Notebook: a nanobody against a DSBA-like thioredoxin domain protein

A tyrosine sits in a short loop between two helices of the target, its ring within reach of the binder's longest loop. Around it lie a greasy patch of isoleucine, leucine and phenylalanine, and a few charged side chains. The target is a DSBA-like thioredoxin domain-containing protein from Chryseobacterium, and the chain used here may be one domain of it.

Target sequence: MSNFNFERNKDFLKAVEIIAIKHNVYLSEILTVAEKIEKKDRMDYDDFHQLHKVIGIPFGFYVPQNEIVEGLVTNEKFLSTIIEISKNDYSFAKLK

The tyrosine is Tyr26. The binder is a nanobody, numbered sequentially along its chain. Every pose and every outcome here is computed, and nothing has been measured.

Starting nanobody: QVQLVESGGGLVQPGGSLRLSCVDSRSIISSYQNNWYRQAPGKERELVAALSILGVAVYADSVKGRFTISRDNAKNTVYLQMRDLKPEDTAVYYCNLRSSTPYIPSPWGQGTQVTVSS

The predicted pose of the binder on its target:
Amino acid sequence: MSNFNFERNKDFLKAVEIIAIKHNVYLSEILTVAEKIEKKDRMDYDDFHQLHKVIGIPFGFYVPQNEIVEGLVTNEKFLSTIIEISKNDYSFAKLK
Amino acid sequence: QVQLVESGGGLVQPGGSLRLSCVDSRSIISSYQNNWYRQAPGKERELVAALSILGVAVYADSVKGRFTISRDNAKNTVYLQMRDLKPEDTAVYYCNLRSSTPYIPSPWGQGTQVTVSS
């Protein structure tokens, strides 16, 4: 079982809500990937691809790809990175 | 079926203020992200303010510092307080509820007209 519980972490959830609003994506899309990471305590390349390339969250601007390959993006690193992304100022995505 | 009714629009002079209201007949606004969009003639509908389920407010750059989104759960009403209005704020304003998942419908209201003219 994971040592983290993202679903009960209000700072994480608020950050994800901000990201979902700004990227015009559903909260569930981000949380699905977050749950996979939480269970492993590691972002693997499929998780990164889903967040960065499919959903369009610019995770790769904050974490070098070699850190993902080396298994260095733990739950703690993922959480802090998501919070950092949520604080950056950028335009709303267009209404789909 | 959810019904949303916007009100509070009107004609104001530049620098004026308006408070828009959005009432949801089914009393479910606290379970949804509450959004205000606007659409000016010949332009795409754009998000101007959103209030998350956890109460986080997010604003378009063009309205930051001038608009405030809020809700009153007891009255099942979402508000958009607009201050220092400018001619470019002229648009039809729509409220919208958005669920956390894509398979629940996100209904639109009929909108309320805001006109800012000198």
């Amino acid at each position: 079982m994971s040592n983290f519980n993202f679903e009960r972490n209000k700072d994480f959830l608020k950050a994800v809500e901000i990201i979902a609003i700004k990227h015009n994506v559903y909260l569930s899309e981000i949380l699905t990937v977050a749950e996979k990471i939480e269970k492993k305590d590691r972002m693997d390349y499929d998780d990164f691809h889903q967040l960065h390339k499919v959903i369009g969250i610019p995770f790769g601007f904050y974490v070098p790809q070699n850190e993902i390959v080396e298994g260095l993006v733990t739950n703690e690193k993922f959480l802090s990175t998501i919070i950092e992304i949520s604080k950056n100022d950028y335009s709303f995505a267009k209404l789909k | 079926q959810v019904q949303l009714v916007e009100s509070g629009g009107g004609l104001v002079q530049p620098g004026g203020s308006l408070r828009l209201s959005c009432v949801d007949s089914r009393s479910i606004i606290s379970s949804y992200q509450n959004n205000w969009y606007r659409q000016a003639p010949g332009k795409e509908r754009e998000l101007v303010a959103a209030l998350s389920i956890l109460g986080v407010a997010v604003y378009a750059d063009s309205v930051k510092g001038r608009f405030t989104i809020s809700r009153d759960n007891a009255k099942n009403t979402v508000y958009l307080q607009m201050r220092d209005l400018k001619p470019e704020d002229t648009a039809v304003y729509y409220c919208n509820l958005r669920s956390s998942t894509p398979y629940i419908p996100s209904p639109w209201g009929q909108g309320t007209q805001v006109t800012v003219s000198s």

In the starting model, CDR2 lies along the target helix that carries Glu17, Ile18 and Ile21, while CDR3 reaches Asn24, Tyr26, Leu27 and Ser28. This design is the first baseline. Each later design is compared with the baseline of its moment.

1. The swap is Val58 to Leu, in CDR2. Interface score against the target: likely better than that of the baseline, so Leu58 is carried forward. Val58 rests against the target's Ile18, Ile21, Lys22 and Phe92, and Leu58 meets the same four. The likely reason is size: leucine offers this greasy patch more surface than valine.

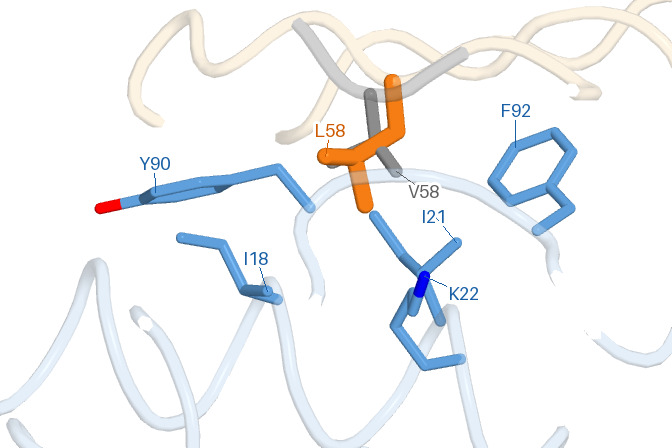
Val58 to Leu beside target residues Ile18, Ile21, Lys22, Tyr90 and Phe92, with the old side chain gray, the new one orange and the target blue. Here and below, any dashes link polar atoms that lie close in one sampled model; a bond that most other predictions lack is treated as absent in the text.

2. The swap is Ser52 to Val, in CDR2. Predicted affinity goes down, by a large margin, and the baseline stays. Ser52's side chain hydrogen-bonds to the target's Glu17 and lies against it. With Val52 the model finds no pose it trusts, so there are no new contacts to read. A plausible cause is polarity: valine's side chain cannot hydrogen-bond to the acid.

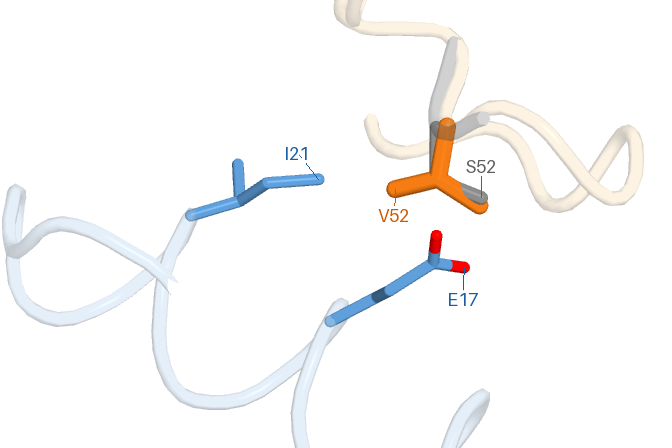
Ser52 to Val laid onto the earlier design's pose, with target residues Glu17 and Ile21.

3. The swap is Pro102 to Leu, in CDR3. Probably it leaves the binder holding the target far less tightly, and the baseline is kept. Pro102 lies against the target's Tyr26. The model of the Leu102 design is too uncertain to show what replaces that contact. Leucine is also greasy, so the contacts do not explain the size of the predicted loss.

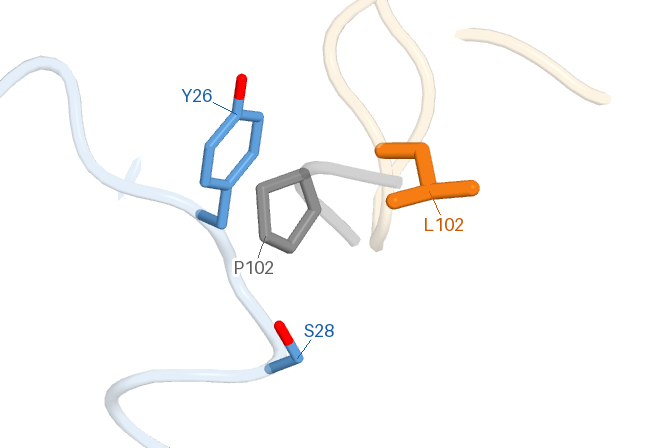
Pro102 to Leu near target residues Tyr26 and Ser28.

4. Two swaps arrive together: Leu54 to Asp in CDR2 and Ser100 to Gln in CDR3. Entry note: this design is predicted to bind far less tightly than the baseline, which stands. Leu54 nestles among the target's Leu13, Lys14 and Glu17, and its backbone hydrogen-bonds to Glu17. Ser100 meets Leu27 and Ser28, largely through its backbone. The new pose is unreliable. Asp54 would probably set a negative charge near Glu17's own, but this pair cannot show which swap does the harm.

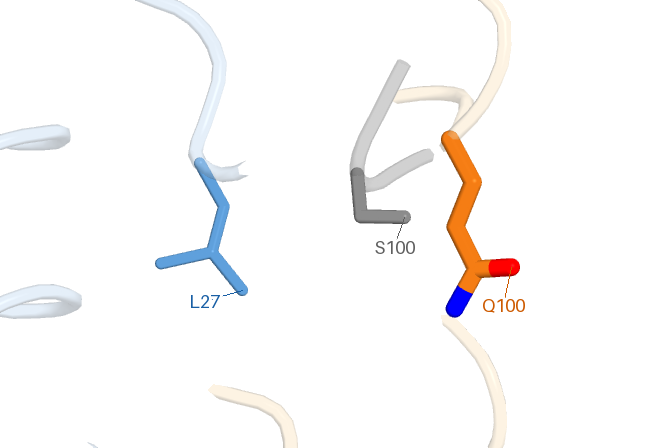
Ser100 to Gln laid onto the earlier design's pose, with target residue Leu27.

5. The swaps are Leu58 to Ile in CDR2 and Ser100 to Asn in CDR3. Under them, the interface is predicted to become weaker, and the baseline holds. Ile58 still touches the target's Ile18, Ile21 and Phe92 but loses Lys22. Asn100 keeps all of Ser100's contacts with Leu27 and Ser28. The lost Lys22 contact may contribute, though the two swaps are not separated.

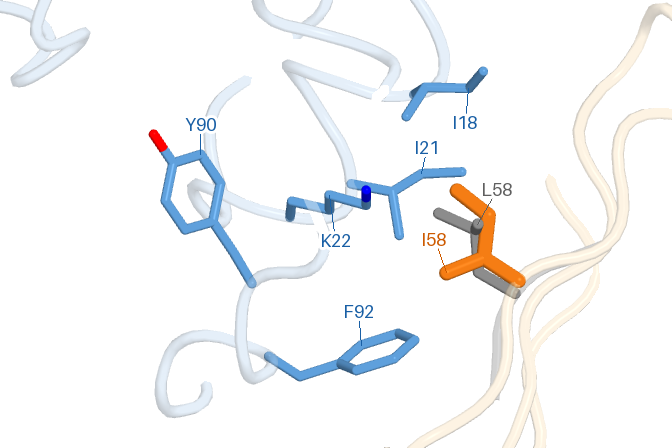
Leu58 to Ile beside target residues Ile18, Ile21, Lys22, Tyr90 and Phe92.

6. The swaps are Gln33 to Asp in CDR1 and Ser99 to Lys in CDR3. Once both are introduced, the binder is predicted to be much weaker, and the baseline does not move. Gln33 lies against the target's Ile21, while Ser99 only grazes Tyr26. The model cannot place this design reliably. Asp33 would bring a full charge to a greasy neighbor, a possible cause, but Lys99 may matter as much.

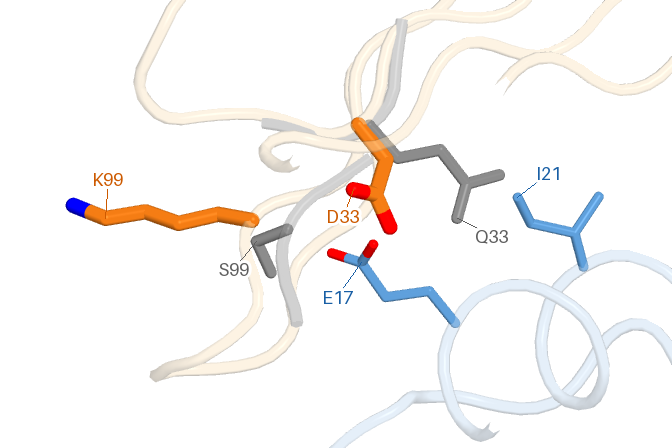
Gln33 to Asp and Ser99 to Lys laid onto the earlier design's pose, with target residues Glu17 and Ile21.

7. The swaps are Ile53 to Val in CDR2 and Pro102 to Arg in CDR3. Interface score against the target: likely about equal to that of the baseline, so neither swap is carried forward. Val53 keeps the backbone hydrogen bond to the target's Glu17. Arg102 still lies against Tyr26 and adds a salt bridge with Glu29, as opposite charges allow. Why that extra contact brings no predicted gain is not visible in the model.

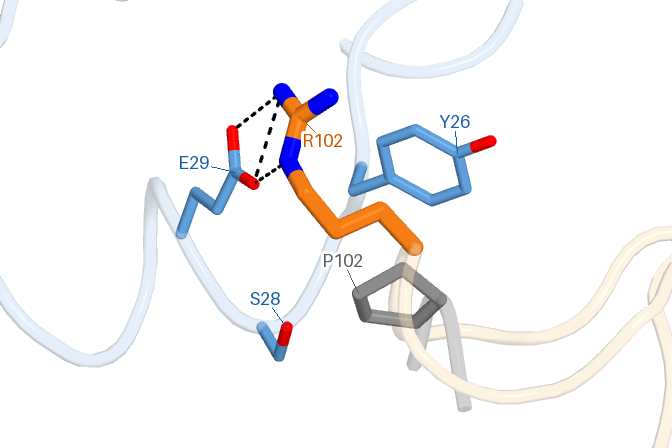
Pro102 to Arg near target residues Tyr26, Ser28 and Glu29.

8. The swaps are Arg98 to Lys and Thr101 to Ser, both in CDR3. Predicted affinity goes up, and both join the baseline, beside Leu58. Lys98 keeps Arg98's hydrogen bond to the target's Asn24 and its contact with Tyr26, and its side chain adds a hydrogen bond to the backbone of Val25. Ser101 touches Ser28 more lightly than Thr101 did, and the binder's Ala60 loses Phe92. The added hydrogen bond may outweigh those losses, but the swaps were not tested apart.

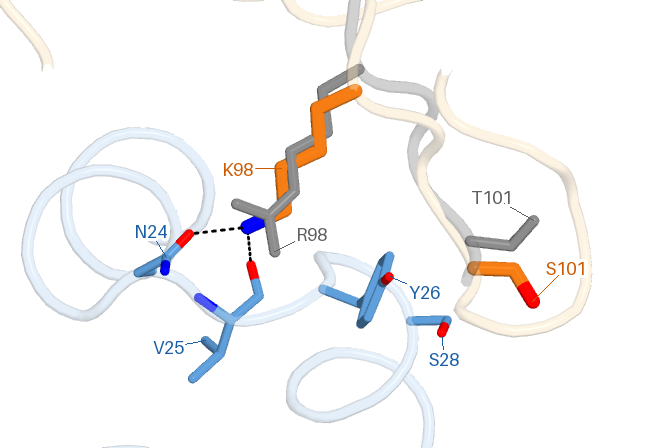
Arg98 to Lys and Thr101 to Ser near target residues Asn24, Val25, Tyr26 and Ser28.

9. The swaps are Ser99 to Thr and Ser100 to Ala, neighbors in CDR3. Probably they leave the binder gripping the target far less tightly, and the baseline stays. Ser99 has only a glancing contact with the target's Tyr26. Ser100 lies against Leu27 and forms backbone hydrogen bonds with Leu27 and Ser28. The new pose cannot be trusted. Alanine still has a backbone to offer, so the old contacts give no clear reason for so large a predicted drop.

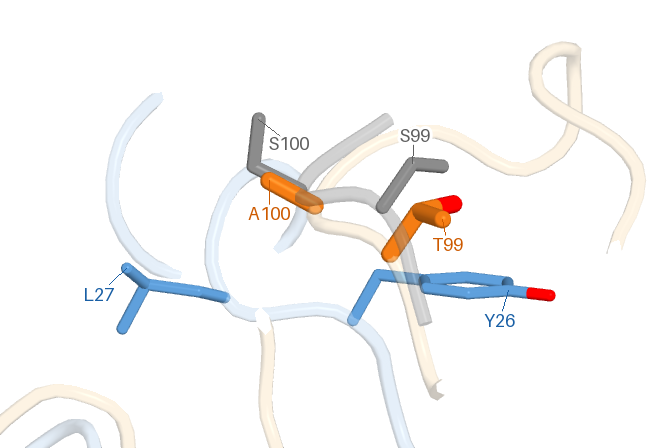
Ser99 to Thr and Ser100 to Ala near target residues Tyr26 and Leu27.

10. The swaps are Ile53 to Leu in CDR2 and Ser101 to Lys in CDR3. Entry note: this design is predicted to bind about as tightly as the baseline, which is retained. Leu53 keeps the backbone hydrogen bond to the target's Glu17, and Lys101 now rests against Ser28. Elsewhere, the binder's Tyr37 and Arg45 gain contact with Leu95, and Leu58 with Phe92. These extra contacts do not translate into a predicted gain, and the model does not show why.

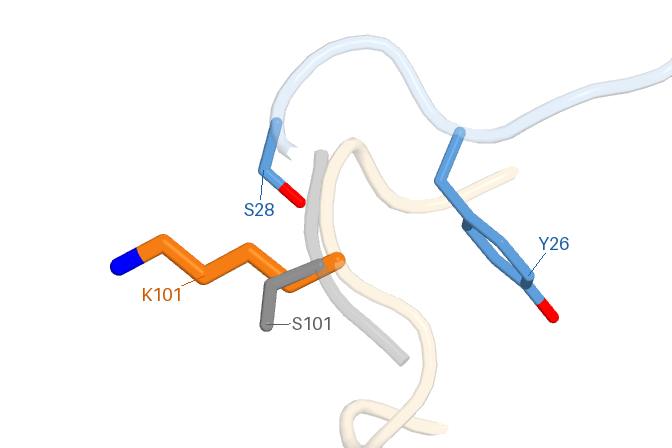
Ser101 to Lys near target residues Tyr26 and Ser28.

11. The swap is Ser100 to Gln, in CDR3, this time alone. Under it, the interface is predicted to be neither stronger nor weaker, and the baseline is unchanged. Gln100 keeps the contact with the target's Leu27 and the backbone hydrogen bonds to Leu27 and Ser28, while Leu58 gains Phe92. Much of the grip here comes from the backbone, which probably lets the longer side chain fit. On this baseline, then, Gln100 is not harmful by itself, which points some suspicion at Asp54 in trial 4.

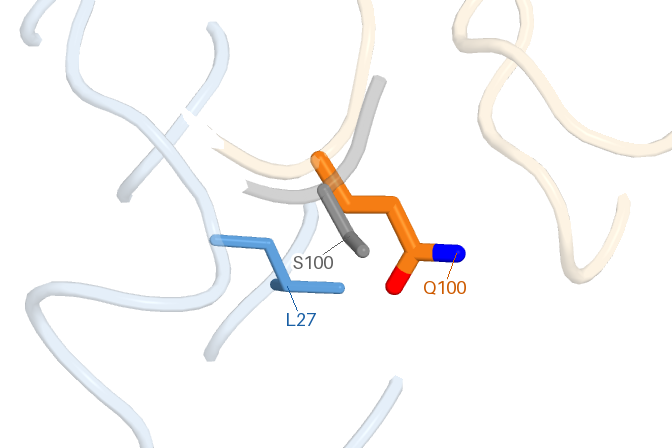
Ser100 to Gln near target residue Leu27.

12. The swaps are Leu58 to Arg in CDR2 and Ser101 to Tyr in CDR3. Once both are introduced, the binder is predicted to be far weaker, and the baseline stands. Leu58 sits against the target's Ile18 and Ile21, and Ser101 lightly touches Tyr26 and Ser28. No dependable pose comes out. Arg58 would probably push a positive charge into a greasy spot close to Lys22, which is also positive, but Tyr101 could share the blame.

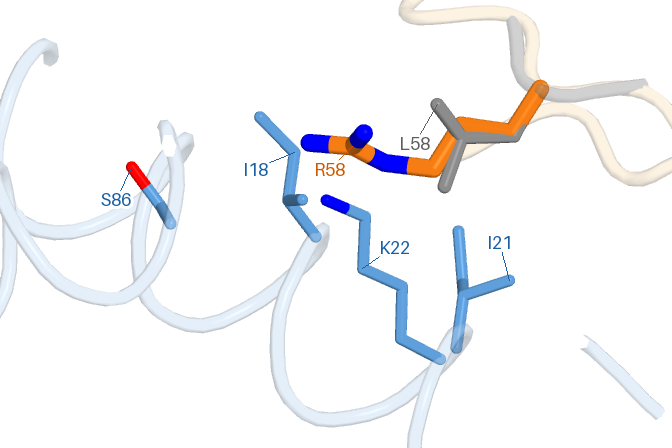
Leu58 to Arg laid onto the earlier design's pose, with target residues Ile18, Ile21, Lys22 and Ser86.

13. The swaps are Ser52 to Pro and Leu54 to Tyr, both in CDR2. Interface score against the target: likely far worse than that of the baseline, which stays. Pro52 touches the target's Glu17 and Ile21 but loses the side-chain hydrogen bond to Glu17. Tyr54 keeps Leu13, Lys14 and the backbone hydrogen bond, yet no longer lies against Glu17. Ile53 gains Glu17, while Val56 loses Lys14 and Ile18, and Lys98 loses Val25's backbone. The scattered losses fit the prediction, without singling out either swap.

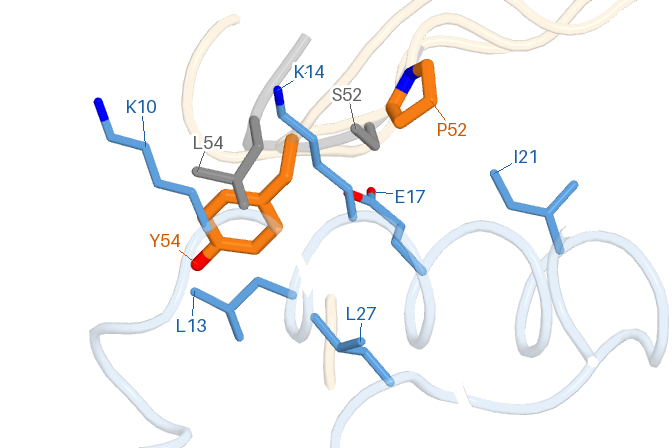
Ser52 to Pro and Leu54 to Tyr among target residues Lys10, Leu13, Lys14, Glu17, Ile21 and Leu27.

14. The swaps are Lys98 to Arg and Ser100 to Asn, both in CDR3. Predicted affinity goes down, and the baseline remains. Arg98 keeps the target's Asn24 and Tyr26 but gives up the hydrogen bond to Val25's backbone. Asn100 keeps its contact with Leu27 and its bonds to Ser28, but loses the backbone bond with Leu27. Fewer hydrogen bonds may explain the drop, with each swap accounting for one loss.

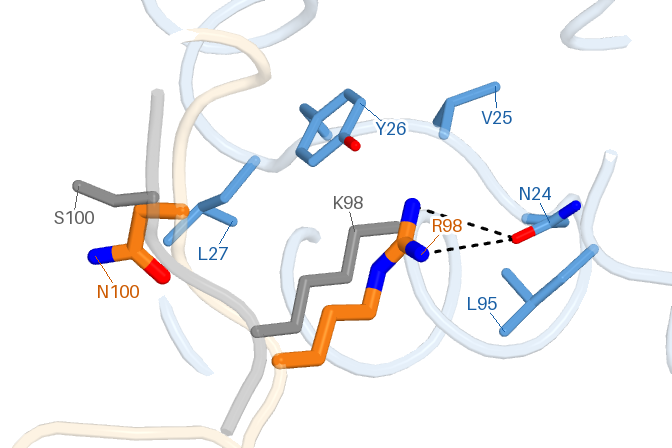
Lys98 to Arg and Ser100 to Asn near target residues Asn24, Val25, Tyr26, Leu27 and Leu95.

15. The swaps are Ala50 to Gly and Tyr59 to Lys, both in CDR2. Probably they leave the binder holding the target far less tightly, and the baseline is kept. Ala50 rests against the target's Ile21, whereas Tyr59 has no steady target contact. The new design has no reliable pose. Glycine lacks the small greasy side chain that meets Ile21, a possible part of the loss, but the effect of Lys59 is not isolated.

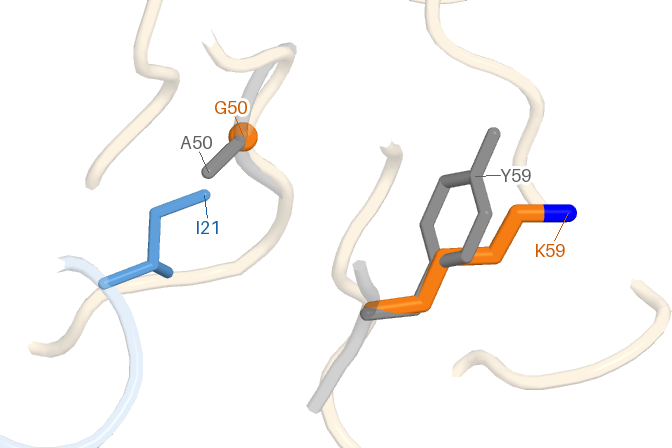
Ala50 to Gly and Tyr59 to Lys laid onto the earlier design's pose, with target residue Ile21.

16. The swaps are Val56 to Asp in CDR2 and Lys98 to Thr in CDR3. Entry note: this design is predicted to bind far less tightly than the baseline, which holds. Val56 lies against the target's Lys14 and Ile18. Lys98 serves Asn24, Val25 and Tyr26 together. The new pose is too uncertain to read. Threonine is much shorter than lysine and probably cannot cover all three, though Asp56 may be just as costly.

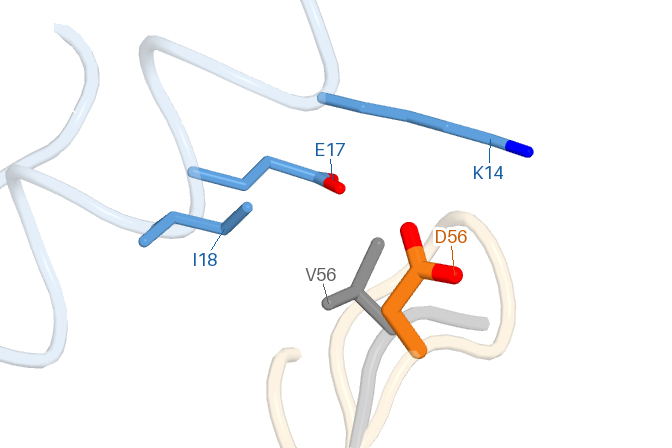
Val56 to Asp laid onto the earlier design's pose, with target residues Lys14, Glu17 and Ile18.

17. The swaps are Ser99 to Ala and Pro102 to Arg, both in CDR3. Under them, the interface is predicted to become stronger, and both enter the baseline. Ala99 grazes the target's Tyr26 much as Ser99 did. Arg102 keeps Tyr26 and forms a salt bridge with Glu29, while Leu58 and Ala60 gain Phe92. The paired charges may help, but Arg102 brought no predicted gain beside Val53 in trial 7, so the credit stays shared.

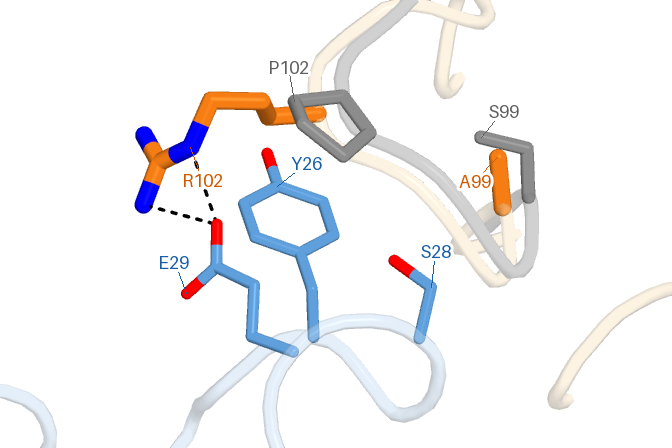
Ser99 to Ala and Pro102 to Arg near target residues Tyr26, Ser28 and Glu29.

The last baseline is the overall best. It carries Leu58, Lys98, Ala99, Ser101 and Arg102, and is predicted to bind far more tightly than the starting nanobody.

Final nanobody: QVQLVESGGGLVQPGGSLRLSCVDSRSIISSYQNNWYRQAPGKERELVAALSILGVALYADSVKGRFTISRDNAKNTVYLQMRDLKPEDTAVYYCNLKASSRYIPSPWGQGTQVTVSS

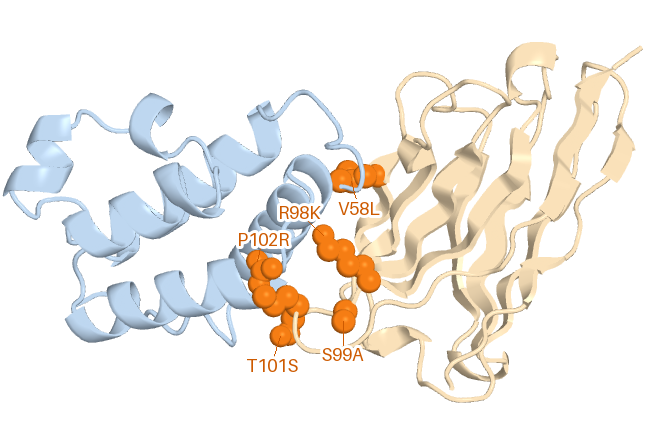
The whole final complex, with the target pale blue, the binder pale orange, and the side chains that differ from the start shown as orange spheres.

What does this target want from a binder? The predictions favor a greasy CDR2 with one well-placed polar side chain. Position 58 faces Ile18, Ile21, Lys22 and Phe92, and leucine is favored over valine there; isoleucine and arginine appeared only in weaker pairs. Position 52 favors serine, whose side chain bonds to Glu17: valine alone was costly, and proline fell in a poor pair. Leu54, Val56 and Ala50 are best kept as modest greasy contacts, and so is Gln33 in CDR1 as an uncharged one, though every replacement tried at these four came with a partner. Position 53 works through its backbone and seems to tolerate valine or leucine.

In CDR3, a long, positive side chain at 98 suits Asn24, Val25 and Tyr26, with lysine favored over arginine, if not proven apart from its partners. Position 100 relies heavily on its backbone, and glutamine is tolerated there. At 102, arginine can meet both Tyr26 and Glu29, while leucine is disfavored. What to avoid, as far as the predictions go, is an acid near Glu17 or the greasy patch, a positive charge at 58, and the loss of Ser52's hydrogen bond.